# Nanobody Variants Modelled against a Bacterial Toxin

The target is a bacterial protein annotated only as "Toxin", and the binder is a nanobody. All structures here are computer models, and each verdict on binding rests on a computed score of the modelled interface, not on an experiment.

Target sequence: MKVHKSALKHGIPEEDSIYAATWALWIEDLDEDSPARQLRLGFDQSGRLLEIVLLVFDSGNELIIHSMKARPHMKNLLP

Starting nanobody, numbered sequentially along the chain: QVKLQESGGGLVQPGESLTLSCAVSVRGVRIDVLGWYRQAPGKQREMVASIFSRGTTIYLDSVKGRFTVSRDNTKNTVKLQMNSLKPEDTAIYYCNAENLDEDDDEDYWGQGTQVTVSS

The predicted pose of the binder on its target:
């Protein structure tokens, strides 16, 4: 799993983005296109909920393209 | 380019229903989430209901069970069915469109439609 520079805009460290995406509590496919675009909600190591968009390529490689502190209403997706 | 146009606002009495509709025209942009926000005088704008492209919905807690958001991808419309309206639901309601991997302050908004629930 790698982090694209576009995911650094909100100041989330790459390690936090990878952690939250790896242990995500919510995964939603955003469309049916390829590569797959996924919304993931997961906590980082400091306990922040992150809102992450990531690509899943046919190879199985994963690339985080967006990462930010989750907006409050996104918490309603969590089980 | 994204154009959003709301309709269906009005004046109603408590306990009545309204259906808001938003015509969505999209060119050159992926839209992941469509939804409704509202803003009452002196308050911050708040998310009321959102619907993802694959049908997942999110609701503001105070409207759960009363409001239903739906979308028709064939007609490019998003609707908000508002039942059991209360005076606290009085606000300007805005249609909103988002791309979740775009990072700018150019969320797409309609002009707003007034909903007034008489006290």
């Amino acid at each position: 799993m790698k982090v694209h520079k576009s995911a650094l805009k909100h100041g989330i460290p790459e390690e936090d983005s990878i952690y939250a995406a790896t242990w995500a509590l919510w995964i939603e496919d955003l469309d049916e296109d390829s590569p797959a675009r996924q919304l993931r909600l997961g906590f980082d190591q400091s306990g922040r909920l992150l809102e992450i968009v990531l690509l899943v390529f046919d190879s199985g490689n994963e690339l985080i393209i967006h990462s930010m502190k989750a907006r409050p209403h996104m918490k309603n997706l969590l089980p | 380019q994204v154009k959003l146009q709301e309709s269906g606002g009005g004046l109603v009495q408590p306990g009545e229903s309204l259906t808001l509709s938003c015509a969505v025209s999209v060119r050159g942009v992926r839209i992941d989430v469509l939804g409704w926000y509202r803003q009452a005088p002196g308050k911050q704008r708040e998310m009321v209901a959102s619907i993802f492209s694959r049908g997942t919905t999110i609701y503001l807690d105070s409207v759960k069970g009363r409001f239903t958001v739906s979308r028709d991808n064939t007609k490019n419309t998003v609707k908000l069915q508002m039942n059991s309206l209360k005076p606290e639901d009085t606000a300007i309601y805005y249609c909103n469109a988002e791309n979740l991997d775009e990072d700018d302050d150019e969320d797409y908004w309609g002009q707003g439609t007034q909903v007034t629930v008489s006290s």

## Trial 1: E98Q/N99P/D101E

The first trial placed three CDR3 mutations in the starting design: E98Q/N99P/D101E. The result was a far poorer predicted binder, so the start remained the incumbent. E98 had formed a salt bridge with the toxin's R71, and D101 had formed one with the toxin's R37 while packing against its V53 and I65. Q98 only grazed R71, and neither E101 nor P99 kept a steady contact. L100 gained packing on the toxin's V53 and H66. Losing both charge pairs probably outweighed that gain; E101 kept the charge but not the contact.

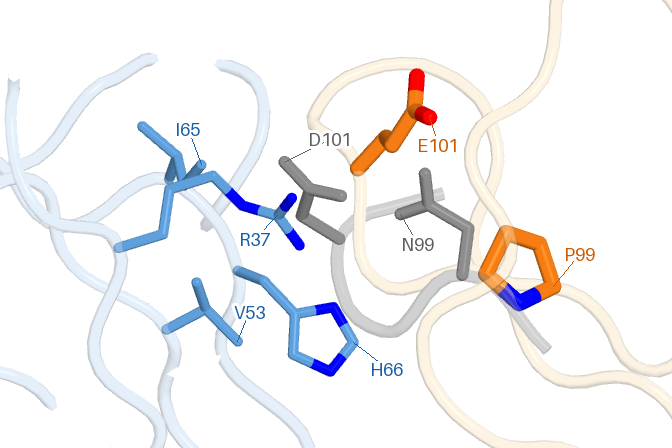
D101E and N99P, with old side chains in gray, new ones in orange and the toxin's R37, V53, I65 and H66 in blue. Throughout, dashed lines are the polar contacts of just the one model drawn; only those that persist from model to model count as bonds in the text.

## Trial 2: R30H/Y59M/L100D

This trial changed one residue in each CDR: R30H/Y59M/L100D. Computed binding went down by a large margin, and the start stayed the incumbent. In that design R30 packed on the toxin's R37 despite their like charges, Y59 made a backbone hydrogen bond to N76, and L100 packed on L30 and L39 of the target. The variant's predicted pose was too uncertain for its new contacts to be read. An acidic side chain is an unlikely match for the leucines that L100 had covered, which may have contributed.

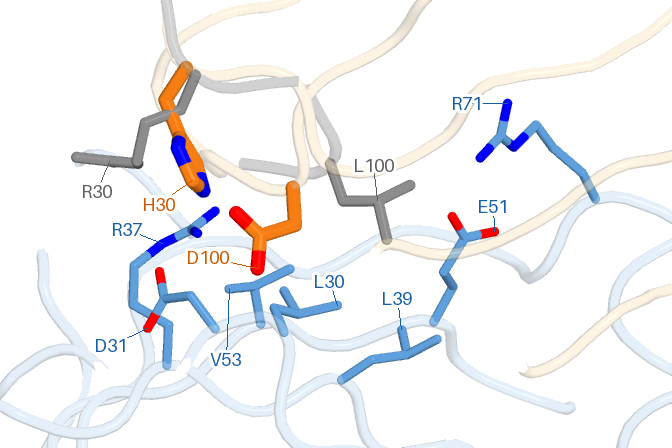
L100D and R30H, with the variant laid onto the earlier design's pose, near the toxin's L30, D31, R37, L39, E51, V53 and R71.

## Trial 3: T56I/Y59F/D101N

Two CDR2 mutations were joined to one in CDR3: T56I/Y59F/D101N. This too was a far poorer predicted binder than the start, which was kept. I56 exchanged a hydrogen bond to the toxin's E28 for packing on its W26 and E28, while F59 preserved the backbone hydrogen bond to N76. N101 still reached R37, but through a hydrogen bond instead of a salt bridge, and it no longer packed on I65. The loss of charge at position 101 is a plausible cause, though the trial does not isolate it.

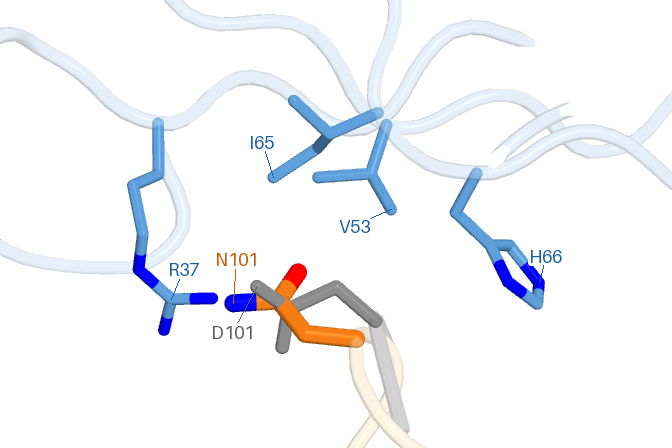
D101N, with the toxin's R37, V53, I65 and H66.

## Trial 4: S53R/E102A/D107Q

Starting again from the original design, this trial combined S53R in CDR2 with E102A/D107Q in CDR3. It was a better predicted binder and became the incumbent, carrying all three mutations forward. The side chain of S53 had hydrogen-bonded to the backbone of the toxin's L30; R53 instead packed on D31. E102 had only brushed H66, whereas A102 packed on the toxin's S6 and made a backbone hydrogen bond to K9. Q107 touched R71 lightly. Some packing by F52, R54 and D103 was lost. A positive side chain beside the toxin's acidic D31 may have helped.

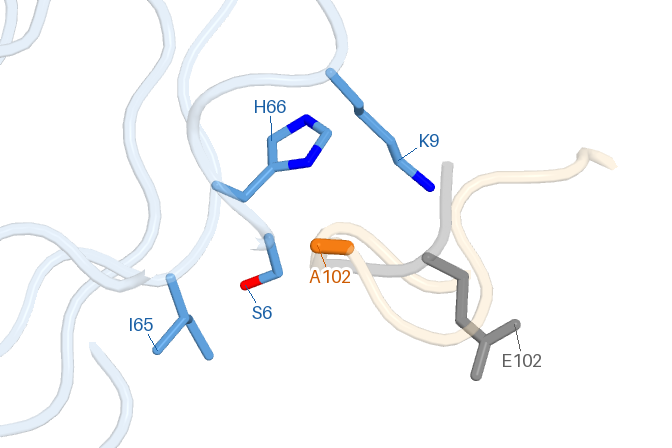
E102A, with the toxin's S6, K9, I65 and H66.

## Trial 5: R30S/R54H/D105V

One mutation in each CDR was added to the incumbent: R30S/R54H/D105V. Computed binding was essentially unchanged, and the incumbent was retained without them. R30 had formed salt bridges with the toxin's D31 and D33, which S30 could not. H54 lost the salt bridge with E32 but gained a side-chain hydrogen bond to the backbone of D29. D105 had paired with K9, hydrogen-bonded to H10 and packed on H66; V105 packed on R71 instead. The new contacts, including a hydrogen bond from R53 to the backbone of L30, may have offset the lost charge pairs.

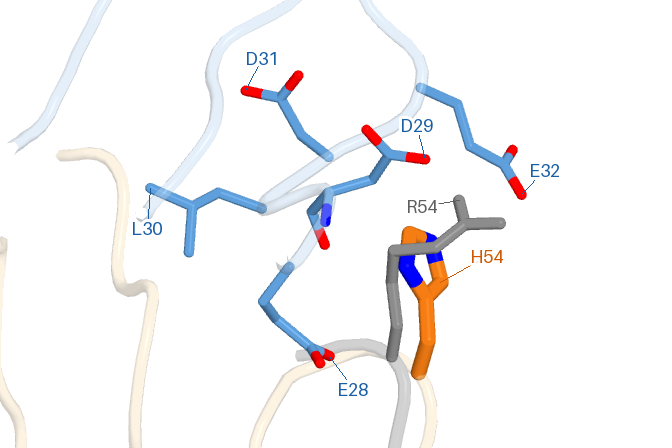
R54H, with the toxin's E28, D29, L30, D31 and E32.

## Trial 6: T56P/D104G/D105I

This trial joined T56P in CDR2 to D104G/D105I in CDR3. Computed binding went up, and the triple variant became the incumbent. P56 gave up T56's hydrogen bond to the toxin's E28 and packed on W26 and E28. I105 gave up the polar contacts of D105 with K9 and H10 and packed on M68 and R71, while G104 lightly touched K9 and H66. F52 also gained packing on W26. Nonpolar I105 beside the toxin's M68 is a likely source of improvement. P56 is harder to credit, since I56 had made the same contacts in a far poorer variant.

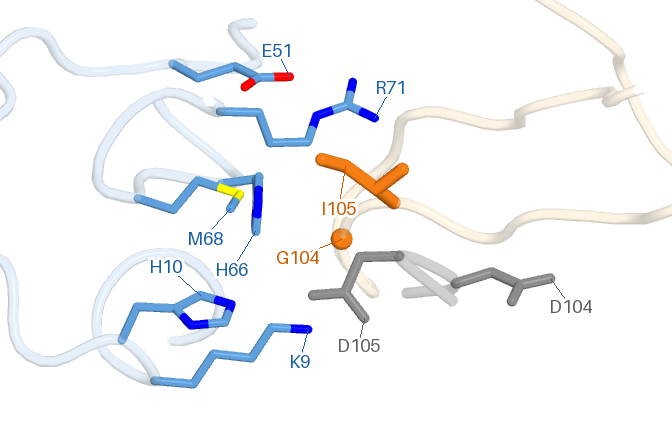
D105I and D104G, with the toxin's K9, H10, E51, H66, M68 and R71.

## Trial 7: F52I/R54N/I105Y

Here two CDR2 mutations accompanied one in CDR3: F52I/R54N/I105Y. The variant was a far poorer predicted binder, leaving the incumbent in place. I52 still packed on the toxin's W26 and L77 but lost L30 and L39. N54 lost the salt bridge with E32, though its side chain hydrogen-bonded to the backbone of D29. Y105 gained much, hydrogen-bonding to E51 and packing across E51, V53, H66, M68 and R71. Those added contacts did not rescue the design, perhaps because the smaller I52 covered less of the toxin's nonpolar surface.

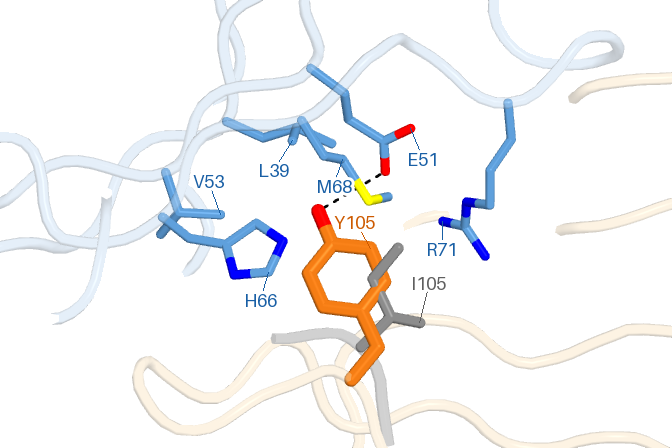
I105Y, with the toxin's L39, E51, V53, H66, M68 and R71.

## Trial 8: F52S/L100F/D101P

The next combination was F52S in CDR2 with L100F/D101P in CDR3. It fell far below the incumbent in computed binding and was set aside. F52 had packed on the toxin's W26, L30, L39 and L77; S52 replaced all of that with a hydrogen bond to E28. F100 packed on L30 and V53 but lost L39 and the backbone hydrogen bond to R37. P101 had no steady contact, where D101 had made light ones. Small, polar S52 was probably a poor substitute for an aromatic ring among nonpolar residues.

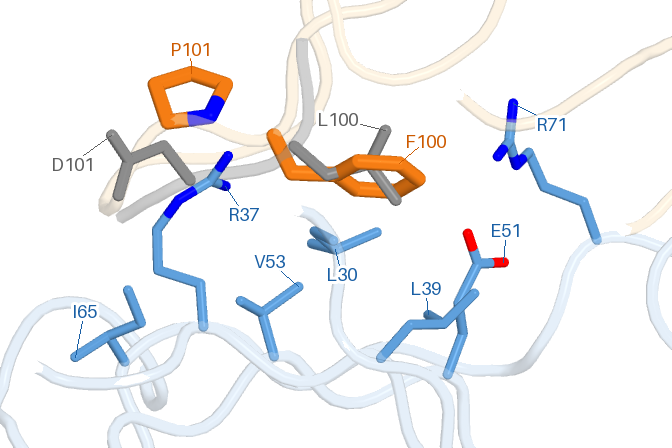
L100F and D101P, with the toxin's L30, R37, L39, E51, V53, I65 and R71.

## Trial 9: R30K/N99R/E106L

This trial paired R30K in CDR1 with N99R/E106L in CDR3. It was a better predicted binder, so all three mutations entered the incumbent. K30 kept the salt bridge that R30 had made with the toxin's D33. R99 came close to R37, a like charge that would normally be unfavorable, and position 106 had no steady contact before or after. L100 gained packing on V53. These contacts do not clearly explain the improvement.

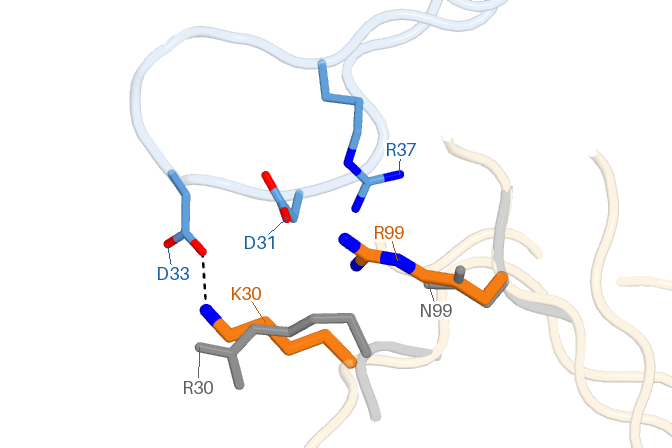
R30K and N99R, with the toxin's D31, D33 and R37.

## Trial 10: I58L/E98A/D101P

I58L in CDR2 was tested together with E98A/D101P in CDR3. The outcome was a far poorer predicted binder, and the incumbent stood. L58 kept packing on the toxin's L77 but exchanged H73 for N76. A98 lost the salt bridge with R71 entirely, while P101 packed on V53 and H66. D103 gained a salt bridge with K9, but F52 lost W26 and R53 lost D31. Alanine cannot pair with the charge on R71, which probably contributed to the decline.

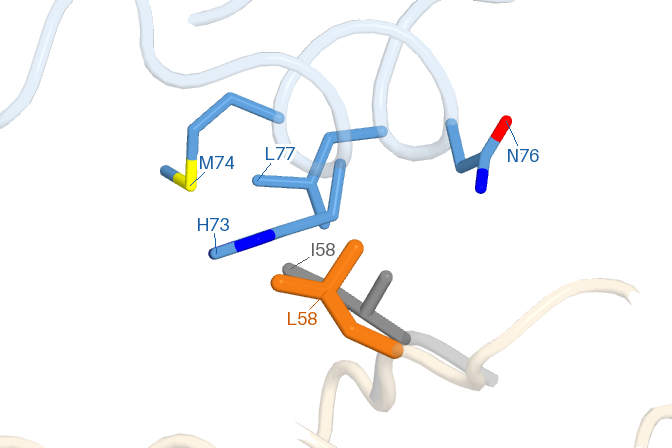
I58L, with the toxin's H73, M74, N76 and L77.

## Trial 11: D32W/R54Y/T57W

Three aromatic side chains were introduced at once, D32W in CDR1 and R54Y/T57W in CDR2. Computed binding dropped sharply, and the incumbent was retained. D32 had formed a salt bridge with the toxin's R37; W32 packed on R37 and L30 and hydrogen-bonded to D31. Y54 only skimmed the stretch from E28 to E32, losing R54's salt bridge with E32. W57 found no steady contact. Uncharged rings probably could not make up for the two lost charge pairs.

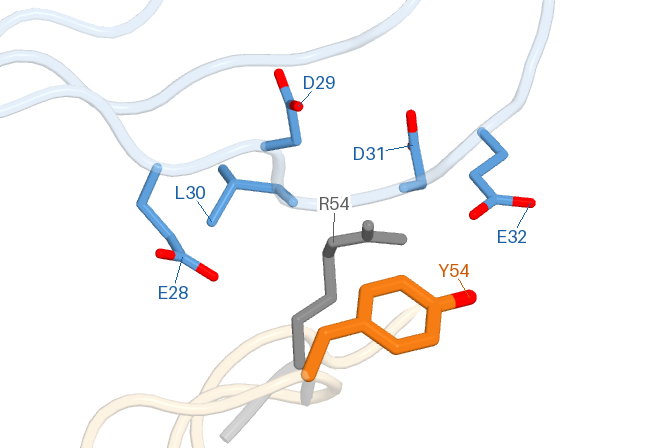
R54Y, with the toxin's E28, D29, L30, D31 and E32.

## Trial 12: L100I/G104D/I105V

All three mutations lay in CDR3: L100I/G104D/I105V. The variant was a plainly poorer predicted binder and did not displace the incumbent. I100 preserved the backbone hydrogen bond to the toxin's R37 and the packing on V53, but lost L39. D104 gained a hydrogen bond to H10 and packed on it. V105 kept R71 and lost M68. The smaller valine probably covers less nonpolar surface than isoleucine, although the other two mutations may also have mattered.

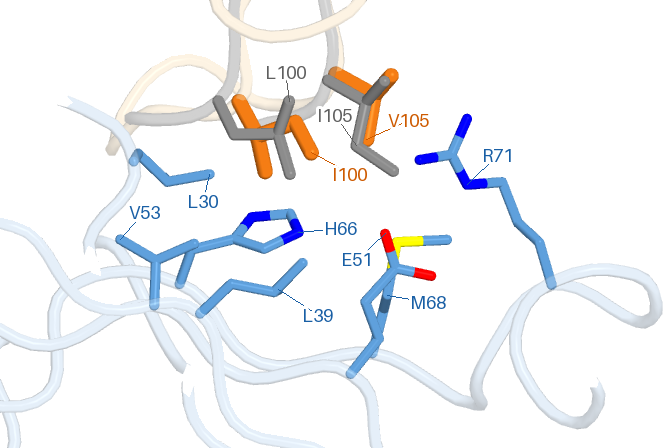
L100I and I105V, with the toxin's L30, L39, E51, V53, H66, M68 and R71.

## Trial 13: P56G/R99Y/D101N

P56G in CDR2 was combined with R99Y/D101N in CDR3. This made a far poorer predicted binder, and the incumbent remained. G56 lost the packing on the toxin's W26 and merely touched E28; F52 lost W26 as well. Y99 removed the like charge near R37 but only grazed that residue, and N101 touched I65 and H66 lightly. Glycine, having no side chain to cover W26, is a reasonable suspect.

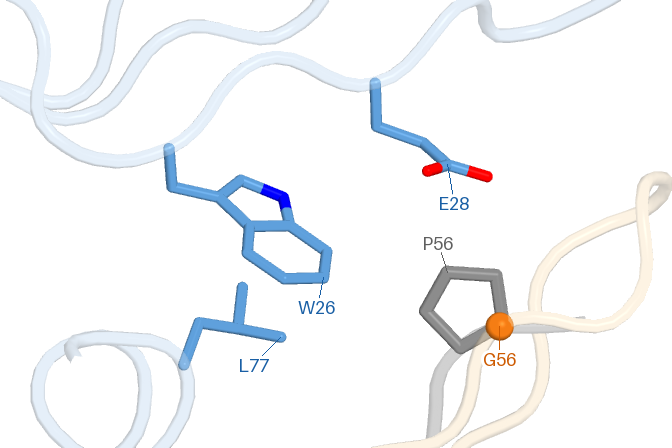
P56G, with the toxin's W26, E28 and L77.

## Trial 14: Y59W/R99K/G104E

This trial tested Y59W in CDR2 with R99K/G104E in CDR3. Computed binding was plainly lower than the incumbent's, so none of the three was adopted. W59 kept the backbone hydrogen bond to the toxin's N76, and K99 stayed near R37 with the same charge. E104 touched H66 but no longer K9. The clearer losses were at unmutated residues: R54's salt bridge with E32 and A102's backbone hydrogen bond to K9. These may account for the decline, but the contacts do not show which mutation caused them.

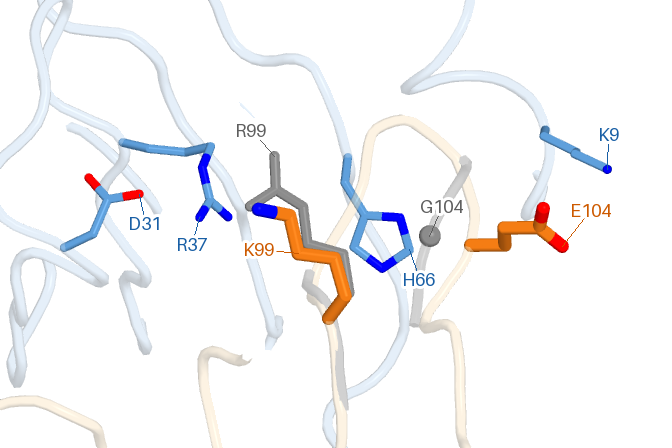
R99K and G104E, with the toxin's K9, D31, R37 and H66.

## Trial 15: L100T/I105N/Q107D

Three more CDR3 mutations were combined: L100T/I105N/Q107D. The variant was a far poorer predicted binder than the incumbent, which was kept. T100 retained the backbone hydrogen bond to the toxin's R37 and packed on V53 and H66, but lost L39. N105 only skimmed M68 and R71, where I105 had packed firmly. D107 lost a light touch on R71. Polar side chains at 100 and 105 probably suit the neighboring nonpolar residues less well.

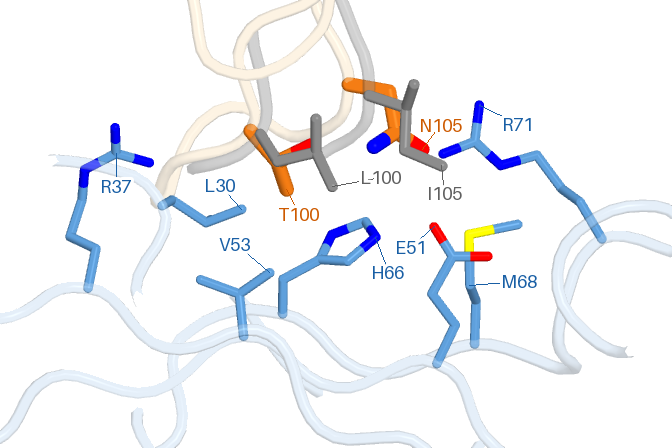
L100T and I105N, with the toxin's L30, R37, E51, V53, H66, M68 and R71.

## Trial 16: E98Y/A102S/D103Q

This CDR3 combination was E98Y/A102S/D103Q. Its computed binding was far below the incumbent's, and it was not carried forward. Y98 still hydrogen-bonded to the toxin's R71 and packed on it, but without a salt bridge. S102 reproduced A102's backbone hydrogen bond to K9 and packing on I65, while Q103 gained a backbone hydrogen bond to K9. L100 exchanged V53 for L30. The missing negative charge at 98 is the likeliest reason.

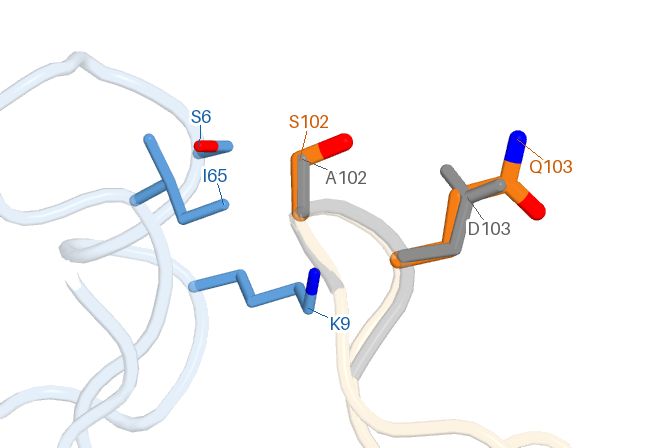
A102S and D103Q, with the toxin's S6, K9 and I65.

## Trial 17: K30R/D101S/L106E

K30R in CDR1 was joined to D101S/L106E in CDR3. The result was a plainly poorer predicted binder, and the incumbent was unchanged. R30 kept the salt bridge with the toxin's D33 but came close to the like-charged R37. S101 touched I65 and H66 but not R37 or V53, and E106 made no steady contact. R53 lost its packing on D31. Repulsion between R30 and R37 may have contributed.

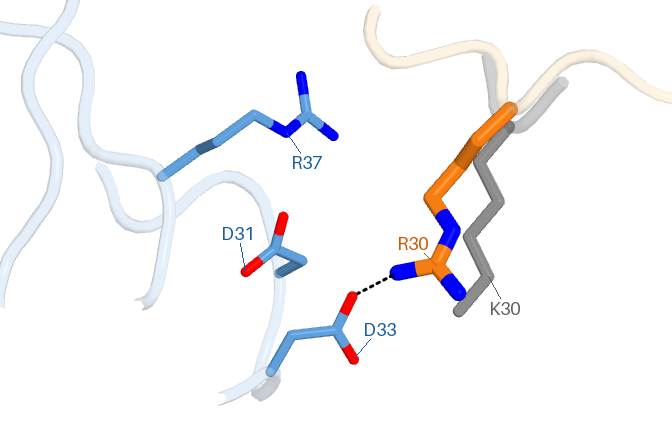
K30R, with the toxin's D31, D33 and R37.

## Final design

The overall best was the incumbent established in trial 9, a far better predicted binder than the start. It carries R30K/S53R/T56P/N99R/E102A/D104G/D105I/E106L/D107Q.

Final nanobody: QVKLQESGGGLVQPGESLTLSCAVSVRGVKIDVLGWYRQAPGKQREMVASIFRRGPTIYLDSVKGRFTVSRDNTKNTVKLQMNSLKPEDTAIYYCNAERLDADGILQYWGQGTQVTVSS

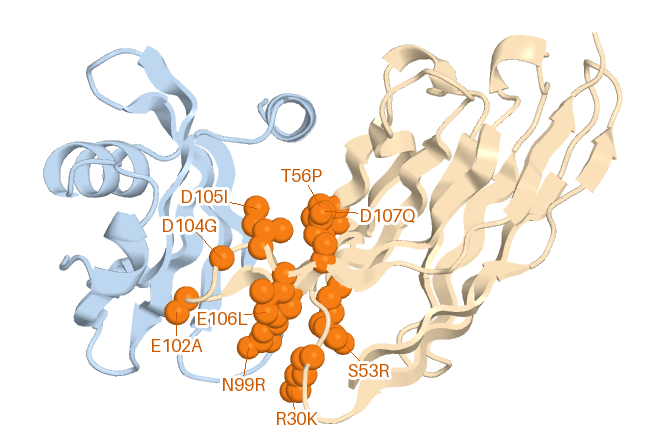
The whole final complex, with the toxin in pale blue, the nanobody in pale orange and the side chains that differ from the start as orange spheres.

## What this target favors in a binder

The predictions favor matching charges around a nonpolar center. Because mutations were always tested in threes, each lesson is a pattern, not an isolated effect.

Acidic side chains suit the toxin's arginines. E98 faces R71, and Q, A and Y there all came with large declines. D101 lies near R37, and E, N, P and S all accompanied poorer predictions. D32 also pairs with R37, though only W was tried in its place.

Basic side chains suit the toxin's acidic stretch from E28 to D33. K30 pairs with D33, R53 packs on D31 and R54 pairs with E32. N54 and Y54 appeared in far poorer variants, but S30 and H54 together, alongside V105, left the prediction about level, so these charges are not strictly required.

The nonpolar center favors F52 over I or S, and L100 over D, F, I or T, against L39 and its neighbors. I58 outdid L in the one combination that tested it. At 105, isoleucine against M68 looks best; V, N and the larger Y all accompanied declines from it. P56 packs on W26, where G was poorer; I56 failed in the starting design despite similar contacts.

Near K9, compact A102 and G104 are favored, and D or E at 104 came with poorer predictions. Y59 is best left alone, although its backbone contact does not explain why F and W fared worse. The benefits of R99, L106 and Q107 remain unexplained.

The main things to avoid are neutralizing E98 or D101, shrinking F52, and putting polar groups at 100 or 105. Extra contacts alone are a poor guide, as Y105 showed.